Our target was a bacterial DUF7674 domain-containing protein.

Target sequence: MNSKKLNMMLIENFPNLIDKYNEEVEWQEGDDTGSHTVYGDVLAPYLIECIVQNNESEVIKILKFIERILELNIKYSDEVIAFSILERIEYEYRNSILLNSNYGELSKKVIEEIRKFNSQ

Starting nanobody, numbered sequentially along the chain: QVQLQESGGGLVQPGGSLRLSCAASGSIDSFSAGGWYRQAPGKQREQVATILKKGGMFYADSVKGRFTISRDNAKNTVYLQMNSLKPEDTAVYYCNARTLGPSLGLISSWGQGTQVTVSS

This is the structural model for those sequences.
Amino acid sequence: MNSKKLNMMLIENFPNLIDKYNEEVEWQEGDDTGSHTVYGDVLAPYLIECIVQNNESEVIKILKFIERILELNIKYSDEVIAFSILERIEYEYRNSILLNSNYGELSKKVIEEIRKFNSQ
Amino acid sequence: QVQLQESGGGLVQPGGSLRLSCAASGSIDSFSAGGWYRQAPGKQREQVATILKKGGMFYADSVKGRFTISRDNAKNTVYLQMNSLKPEDTAVYYCNARTLGPSLGLISSWGQGTQVTVSS
């Protein structure tokens, strides 16, 4: 798994983000821009927007996509999900019923690890 | 075991600047995320800034535009440049390095903390 592959997965599943994606990557390395940056600056803000707007169906779609990436069991993409998405969401939206009701099992495990880390 | 040591804390007037350093003993390359957290008396520890090994930098909303995280791999050191300091930035600042281990377990190391005090 490299950044280009992971970035293309994002756009294939969320083609509505193509304009935000192009804004993010065109001043950098294009499609080879690091996926921590792409997911952190494109997907994470979109997820936050959907949470704030109470867009349940889109939040569920995003959380299912995240779970499928964790199911690949690849360190790079797992860390993109954990550190560029879930750590940020957990900091501000820890108590969101929408999120906590819809995390997949691998996402729940990552969230539990982040919570233990934050409580130390 | 990687040990982290912070330096650069101190007393500064509002509007002033400080630069925190976090030097690692051992290879920081084995960790995928580094960052700064802070804890004021009577409050929970909060995330301030995160820097990812392959790009990506994230900031708490309260410090965006004022704080800058950076990394010098040759010196095995992470920095936090803090500008336009406010009394509410007063806290003990901790650096952290972390990665995901097998089965999505979070592996991390913490520094001992450095005091930052912003008062007139």

All the structures and binding effects here were computed rather than measured, and they may be mistaken.

The first round paired p.Arg98Gln with p.Ser103Asn in the binder's CDR3. Arg98 had lain against the target's Phe83 and Phe117 and formed a salt bridge with Glu87, while Ser103's backbone had hydrogen-bonded to target Lys109. The pair was predicted to be very harmful and was dropped. Asn103 preserved the backbone bond, but Gln98 kept only Phe83, so losing arginine's charge and reach was the likelier cause.

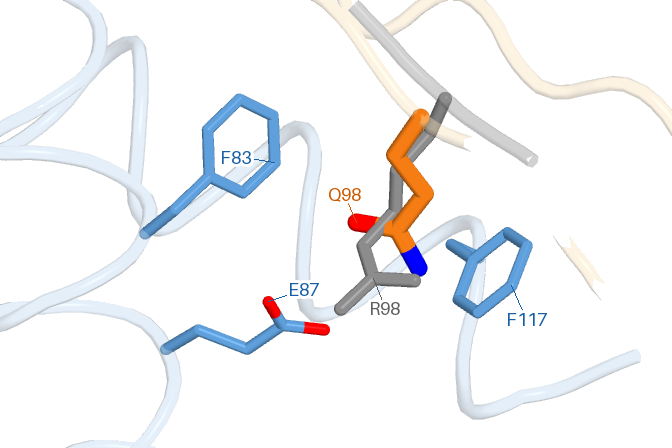
Here is p.Arg98Gln beside target Phe83, Glu87 and Phe117, with the old side chain gray, the new one orange and the target blue. Only one of the repeated predictions is pictured each time, with dashes for its possible hydrogen bonds; only those that persist from model to model count as bonds in the text.

Round two, again from the starting design, tried p.Thr99Glu and p.Leu100His in CDR3. Both original residues had hydrogen-bonded to target Lys75 and Glu79, the leucine through its backbone, and Leu100 had also nestled against Asp78, Glu79 and Ala82. This was a far poorer predicted binder. No reliable binding position emerged, so I can only speculate that a new acid near Glu79 was unwelcome.

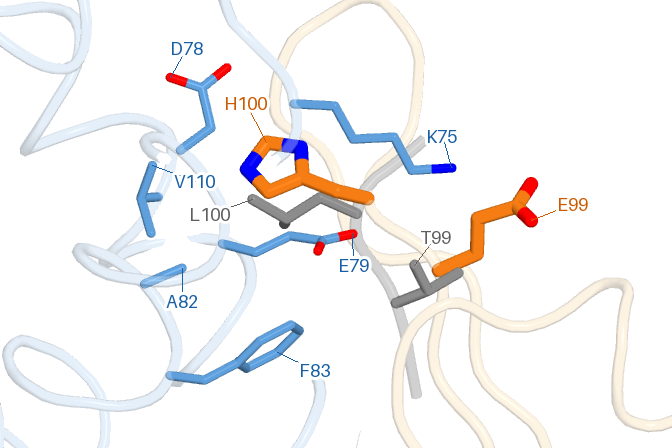
Substitutions p.Thr99Glu and p.Leu100His are shown with target Lys75, Asp78, Glu79 and Ala82.

Further along CDR3 came p.Leu104Arg and p.Leu106Val. Leu104 had touched the target's Asp78, Leu106 and Val110; the binder's own Leu106 had met target Phe117 and made a backbone hydrogen bond to Glu113. The modelled interface deteriorated, and the starting design stayed. Arg104 gained a salt bridge to target Asp78 and hydrogen bonds to Leu70 and Asn73, but left the target's Leu106, while Val106 lacked the backbone bond. Perhaps the new polar contacts could not repay those losses.

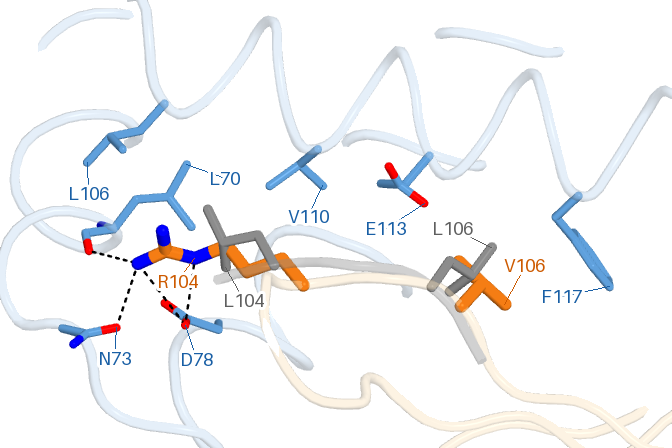
This view shows p.Leu104Arg and p.Leu106Val among target Asp78, Leu106, Val110, Glu113 and Phe117.

Round four combined p.Ser103Gln and p.Gly105Glu, also in CDR3. Ser103 had its backbone bond to target Lys109, and Gly105 had only grazed Glu113. The substitutions were predicted to be beneficial, giving a new best design so far. Neither new side chain did more than brush the target, but binder Leu106 now reached target Ile114. The loop may have settled differently, though the contacts offered little explanation.

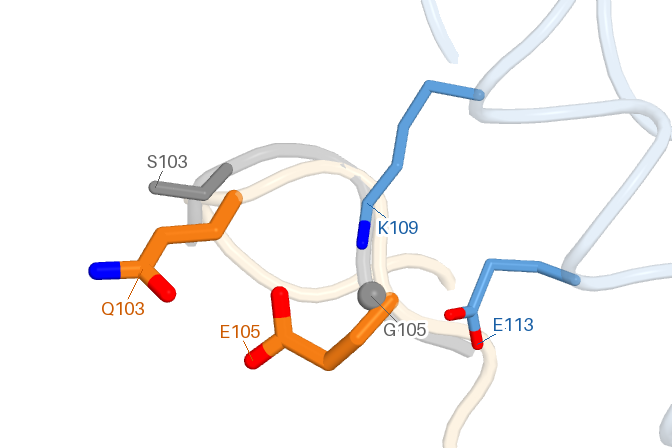
Substitutions p.Ser103Gln and p.Gly105Glu appear near target Lys109 and Glu113.

On that background, round five made p.Leu52Asp in CDR2, where the leucine had rested on target His36 and Phe83. It was predicted to be harmful and was not kept. Asp52 held only His36, and binder Gly56 lost a backbone hydrogen bond to target Thr37. A small, charged group probably suited this aromatic neighbourhood poorly.

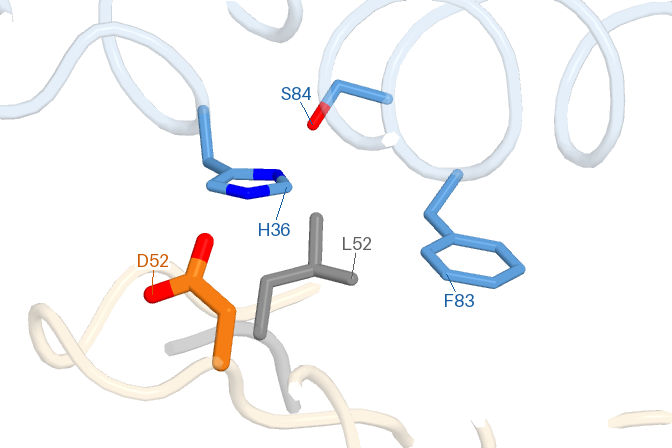
Here p.Leu52Asp is drawn with target His36, Phe83 and Ser84.

Round six returned to CDR3 with p.Arg98Val and p.Leu104Phe. Arg98 still spanned target Phe83, Glu87 and Phe117, and Leu104 sat among the target's Asp78, Leu106, Lys109 and Val110. The result was a poorer predicted binder, so both were discarded. Phe104 kept its neighbours and added target Leu70, but Val98 retained only Phe117, and the whole nanobody shifted. The missing salt bridge or the bulkier ring could have been responsible.

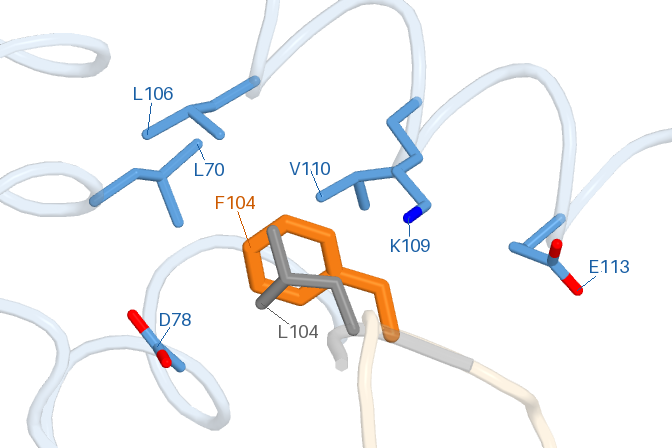
Substitution p.Leu104Phe is shown among target Leu70, Asp78, Leu106, Lys109 and Val110.

Next came p.Lys54Gly in CDR2 and p.Arg98Phe in CDR3. Lys54 had scarcely reached target Thr37, whereas Arg98 had its two phenylalanine partners and Glu87. The modelled interface deteriorated, and the round-four design stood. Gly54 made only glancing contacts. Phe98 touched both target rings but could form no salt bridge, suggesting that packing alone did not replace arginine.

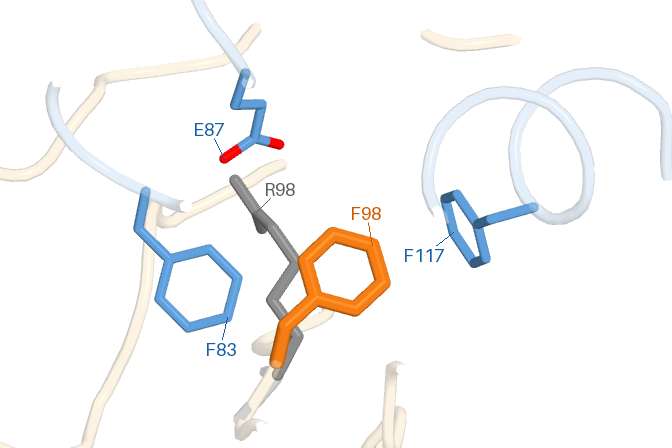
This close-up shows p.Arg98Phe with target Phe83, Glu87 and Phe117.

Round eight tried p.Thr99Ser and p.Leu106Asn in CDR3. Thr99 had hydrogen-bonded to target Lys75 and Glu79, and binder Leu106 had covered target Phe83, Ile114 and Phe117. The pair was predicted to be deleterious and was set aside. Ser99 lost both bonds despite keeping a hydroxyl, perhaps because threonine's methyl had helped orient it. Asn106 kept Phe117 and the backbone bond to Glu113, but gave up the other two hydrophobic partners.

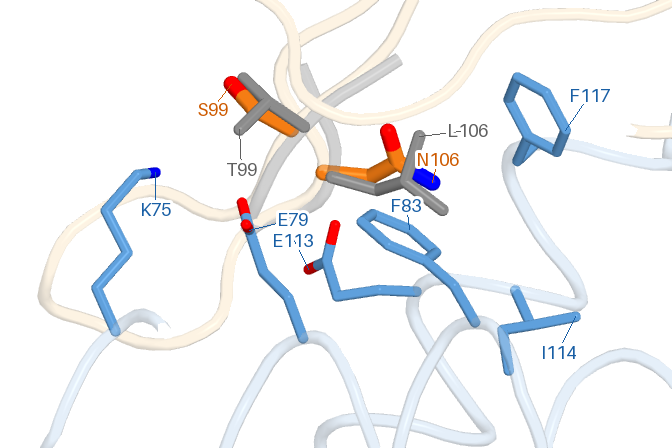
Substitutions p.Thr99Ser and p.Leu106Asn appear with target Lys75, Glu79, Phe83, Ile114 and Phe117.

In round nine, p.Ser32Ile in CDR1 accompanied p.Leu52Gly in CDR2. Ser32 had hydrogen-bonded to target Glu79 and touched Phe83, and Leu52 had leaned on His36 and Phe83. The modelled interface deteriorated sharply, and neither was kept. Ile32 touched target His36 instead, while Gly52 had no lasting contact. Added bulk at one site and a gap at the other may both have mattered.

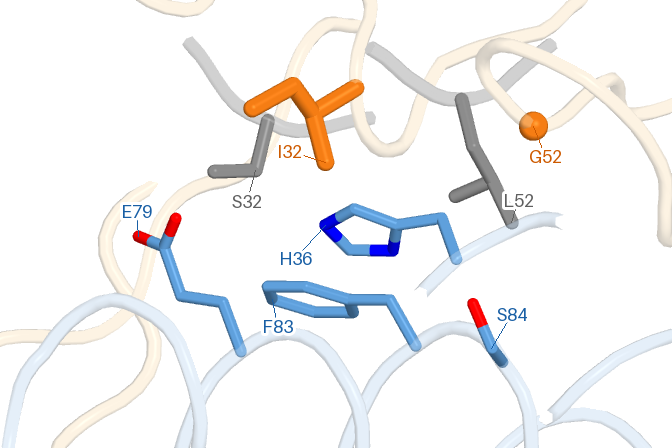
Here are p.Ser32Ile and p.Leu52Gly near target His36, Glu79 and Phe83.

Round ten made p.Ser32Asp in CDR1 and p.Asn96Tyr in CDR3. Ser32 had its contacts with target Glu79 and Phe83, and Asn96 had lain against Phe117. This variant, a much poorer predicted binder, was dropped. Asp32 formed a salt bridge with target Lys75 but put its negative charge beside Glu79, and binder Thr99 and Leu100 both lost their bonds to that glutamate. Repulsion plausibly contributed, although Tyr96 also found no steady partner.

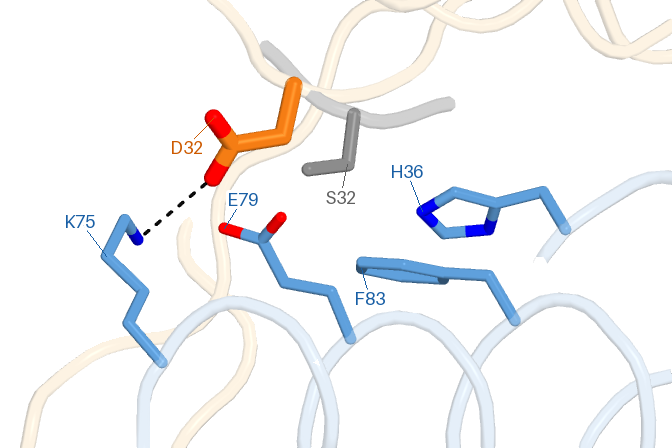
Substitution p.Ser32Asp is drawn with target Lys75, Glu79 and Phe83.

Round eleven brought p.Asn96Ile and p.Arg98Tyr to CDR3. Both old residues had touched target Phe117, with Arg98 also engaging Phe83 and Glu87. The combination was predicted to be strongly deleterious and went no further. The model could not place this nanobody with confidence, leaving no new contacts to interpret, though removing the arginine again removed the charge suited to Glu87.

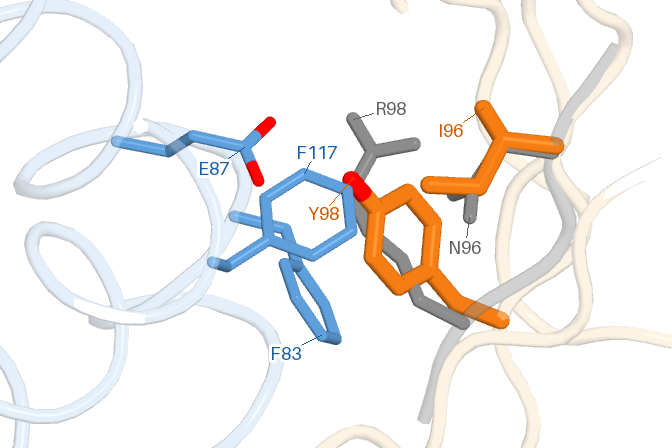
Substitutions p.Asn96Ile and p.Arg98Tyr are overlaid on the earlier design's pose, beside target Phe83, Glu87 and Phe117.

Round twelve joined p.Ser32Tyr in CDR1 to p.Phe58Glu in CDR2. Ser32 had sat by target Glu79 and Phe83, and Phe58 against Arg88. They were predicted to be very harmful, so the best design so far was unchanged. Glu58 did form a salt bridge with target Arg88, but Tyr32 made no consistent contact. The tyrosine may have been too large, or the ring at 58 may have been missed.

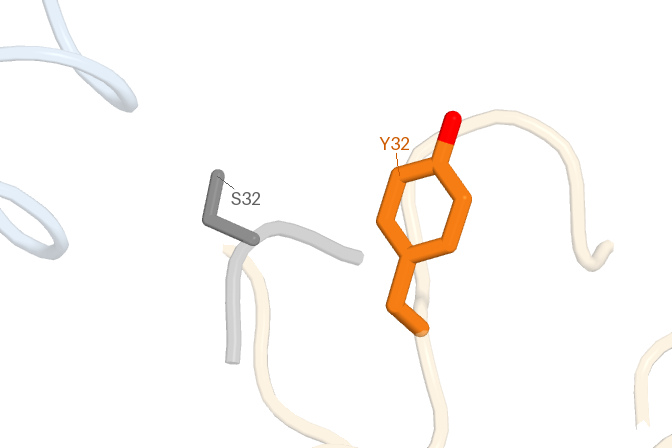
This view shows p.Ser32Tyr, with the old binder overlaid on the new pose and no target residue near enough to draw.

Round thirteen made p.Asn96Trp alone, replacing the CDR3 asparagine that touched target Phe117. The modelled interface deteriorated greatly, and the asparagine stayed. Trp96 found no stable contact, and framework Arg45 lost its hydrogen bond to the backbone of target Phe117. A nearby aromatic partner was apparently not enough to accommodate so large a ring.

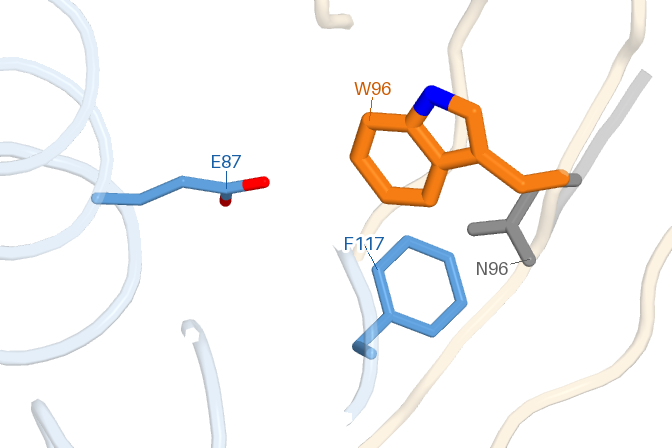
Here p.Asn96Trp appears with target Glu87 and Phe117.

Round fourteen tested p.Ala33Lys in CDR1, where alanine had touched target Phe83. It was predicted to be roughly neutral and was not carried forward. Lys33 kept Phe83 and added a salt bridge to Glu87, but binder Arg45, Gln47 and Gly56 each lost a contact. The gains and losses seemingly cancelled.

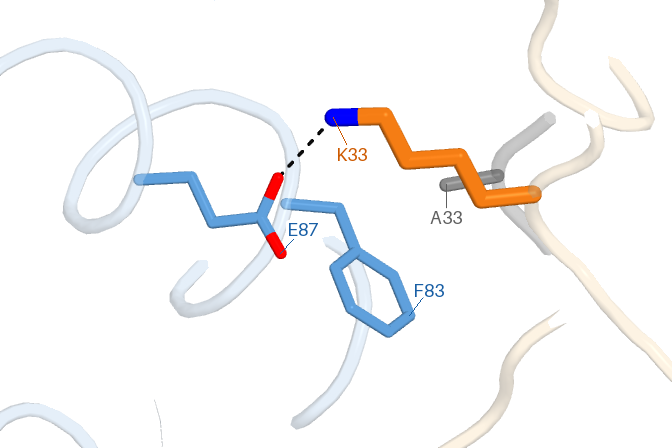
Substitution p.Ala33Lys is shown beside target Phe83 and Glu87.

Round fifteen combined p.Ser32Ala in CDR1 with p.Lys54Asp in CDR2. Ser32 had hydrogen-bonded to target Glu79 and touched Phe83, while Lys54 had merely skimmed Thr37. This was a better predicted binder and became the best design so far. Ala32 fitted against Glu79 and Phe83 without the hydrogen bond. Asp54 met target Gly34 and His36 and hydrogen-bonded to the backbone of His36 and Thr37, as well as to Thr37's side chain. Aspartate often caps the first turn of a helix, which may explain the gain, though neither substitution was tested alone.

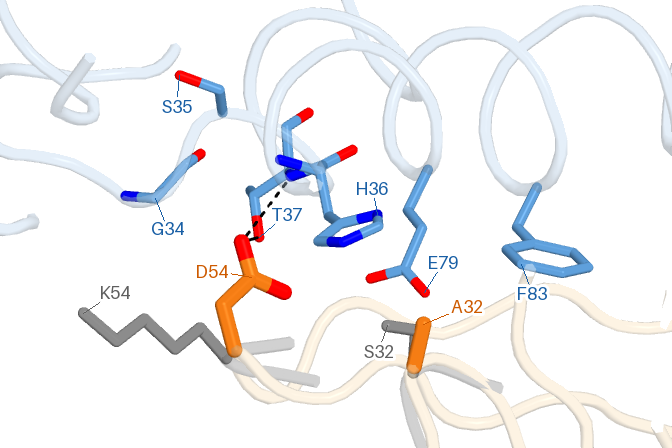
Substitutions p.Ser32Ala and p.Lys54Asp appear with target Gly34, His36, Thr37, Glu79 and Phe83.

From there, round sixteen tried p.Asn96Glu and p.Thr99Gln in CDR3. Asn96 had touched target Phe117, and Thr99 had bonded to both Lys75 and Glu79. The pair was predicted to be highly deleterious and was rejected. Glu96 still met Phe117, but Gln99 bonded only to Lys75, and binder Leu106 lost target Phe83. Longer side chains may have unsettled the loop, though these modest contact changes hardly explained so large a drop.

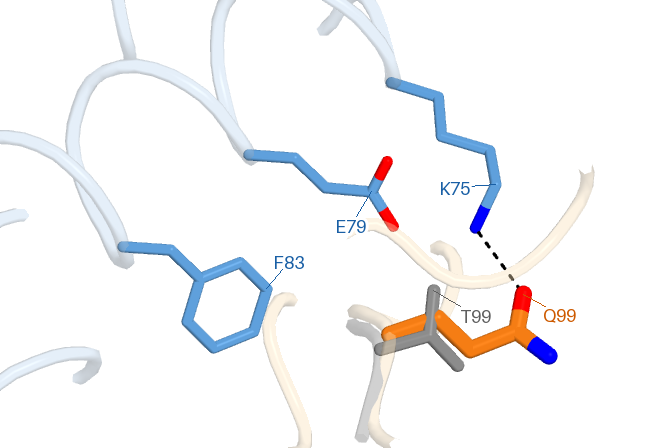
This close-up shows p.Thr99Gln with target Lys75, Glu79 and Phe83.

Round seventeen made p.Leu52Phe in CDR2, at the leucine lying on target His36 and Phe83. The modelled interface improved, and the substitution was kept. Phe52 itself touched only His36, but in the framework, Tyr37 gained a hydrogen bond to target Glu87, and Gln44 engaged target Tyr91. Since Asp52 had also touched only His36, the benefit probably came from a large ring suiting the histidine, or from a subtle reseating of the nanobody.

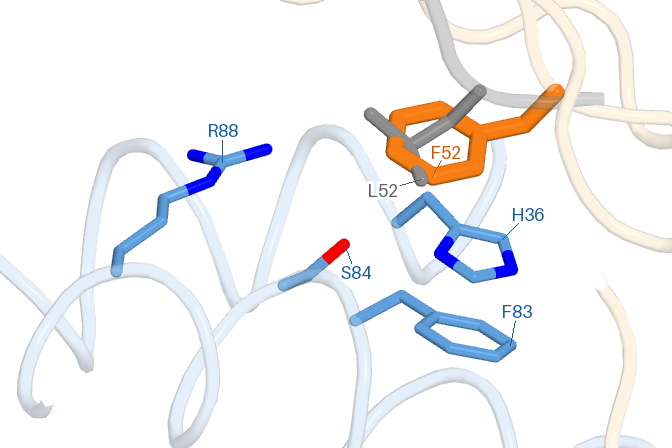
Here p.Leu52Phe is drawn with target His36, Phe83, Ser84 and Arg88.

That gave us the best design overall, a far better predicted binder than the start, with a confidently modelled interface. It carried p.Ser32Ala, p.Leu52Phe, p.Lys54Asp, p.Ser103Gln and p.Gly105Glu.

Final sequence: QVQLQESGGGLVQPGGSLRLSCAASGSIDSFAAGGWYRQAPGKQREQVATIFKDGGMFYADSVKGRFTISRDNAKNTVYLQMNSLKPEDTAVYYCNARTLGPQLELISSWGQGTQVTVSS

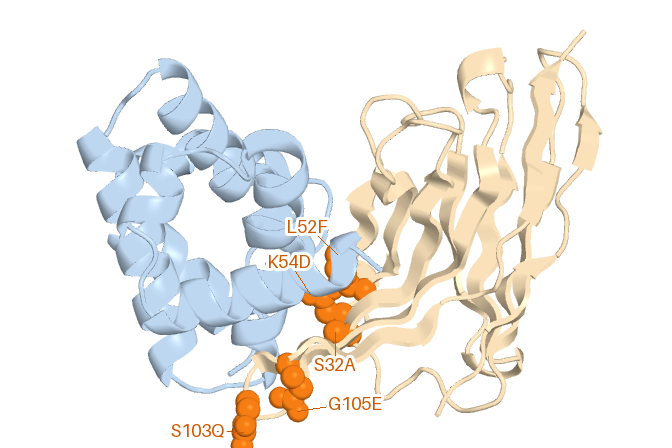
The whole final complex is shown with the target pale blue, the binder pale orange and the substituted side chains as orange spheres.

So what did this target want? The predictions favored keeping the core of CDR3: arginine at 98 to span target Phe83 and Phe117 and pair with Glu87, threonine at 99 to bond with Lys75 and Glu79, and leucines at 100, 104 and 106 to cover the helical surface. Most of that evidence came from paired substitutions, so the individual contributions remained uncertain. Binder Asn96 was best left alone, and framework Tyr37, Arg45 and Trp110 helped it surround target Phe117.

Outside CDR3, the predictions favored a small, uncharged residue at 32, a large hydrophobic one at 52, and aspartate at 54, where the target's backbone around His36 offered hydrogen bonds. They argued against bulk at 32 or 96, small or acidic residues at 52, and new acids beside target Glu79. And they gave no reason to chase salt bridges for their own sake, because none of the variants that added one at 32, 33, 58 or 104 was a better predicted binder.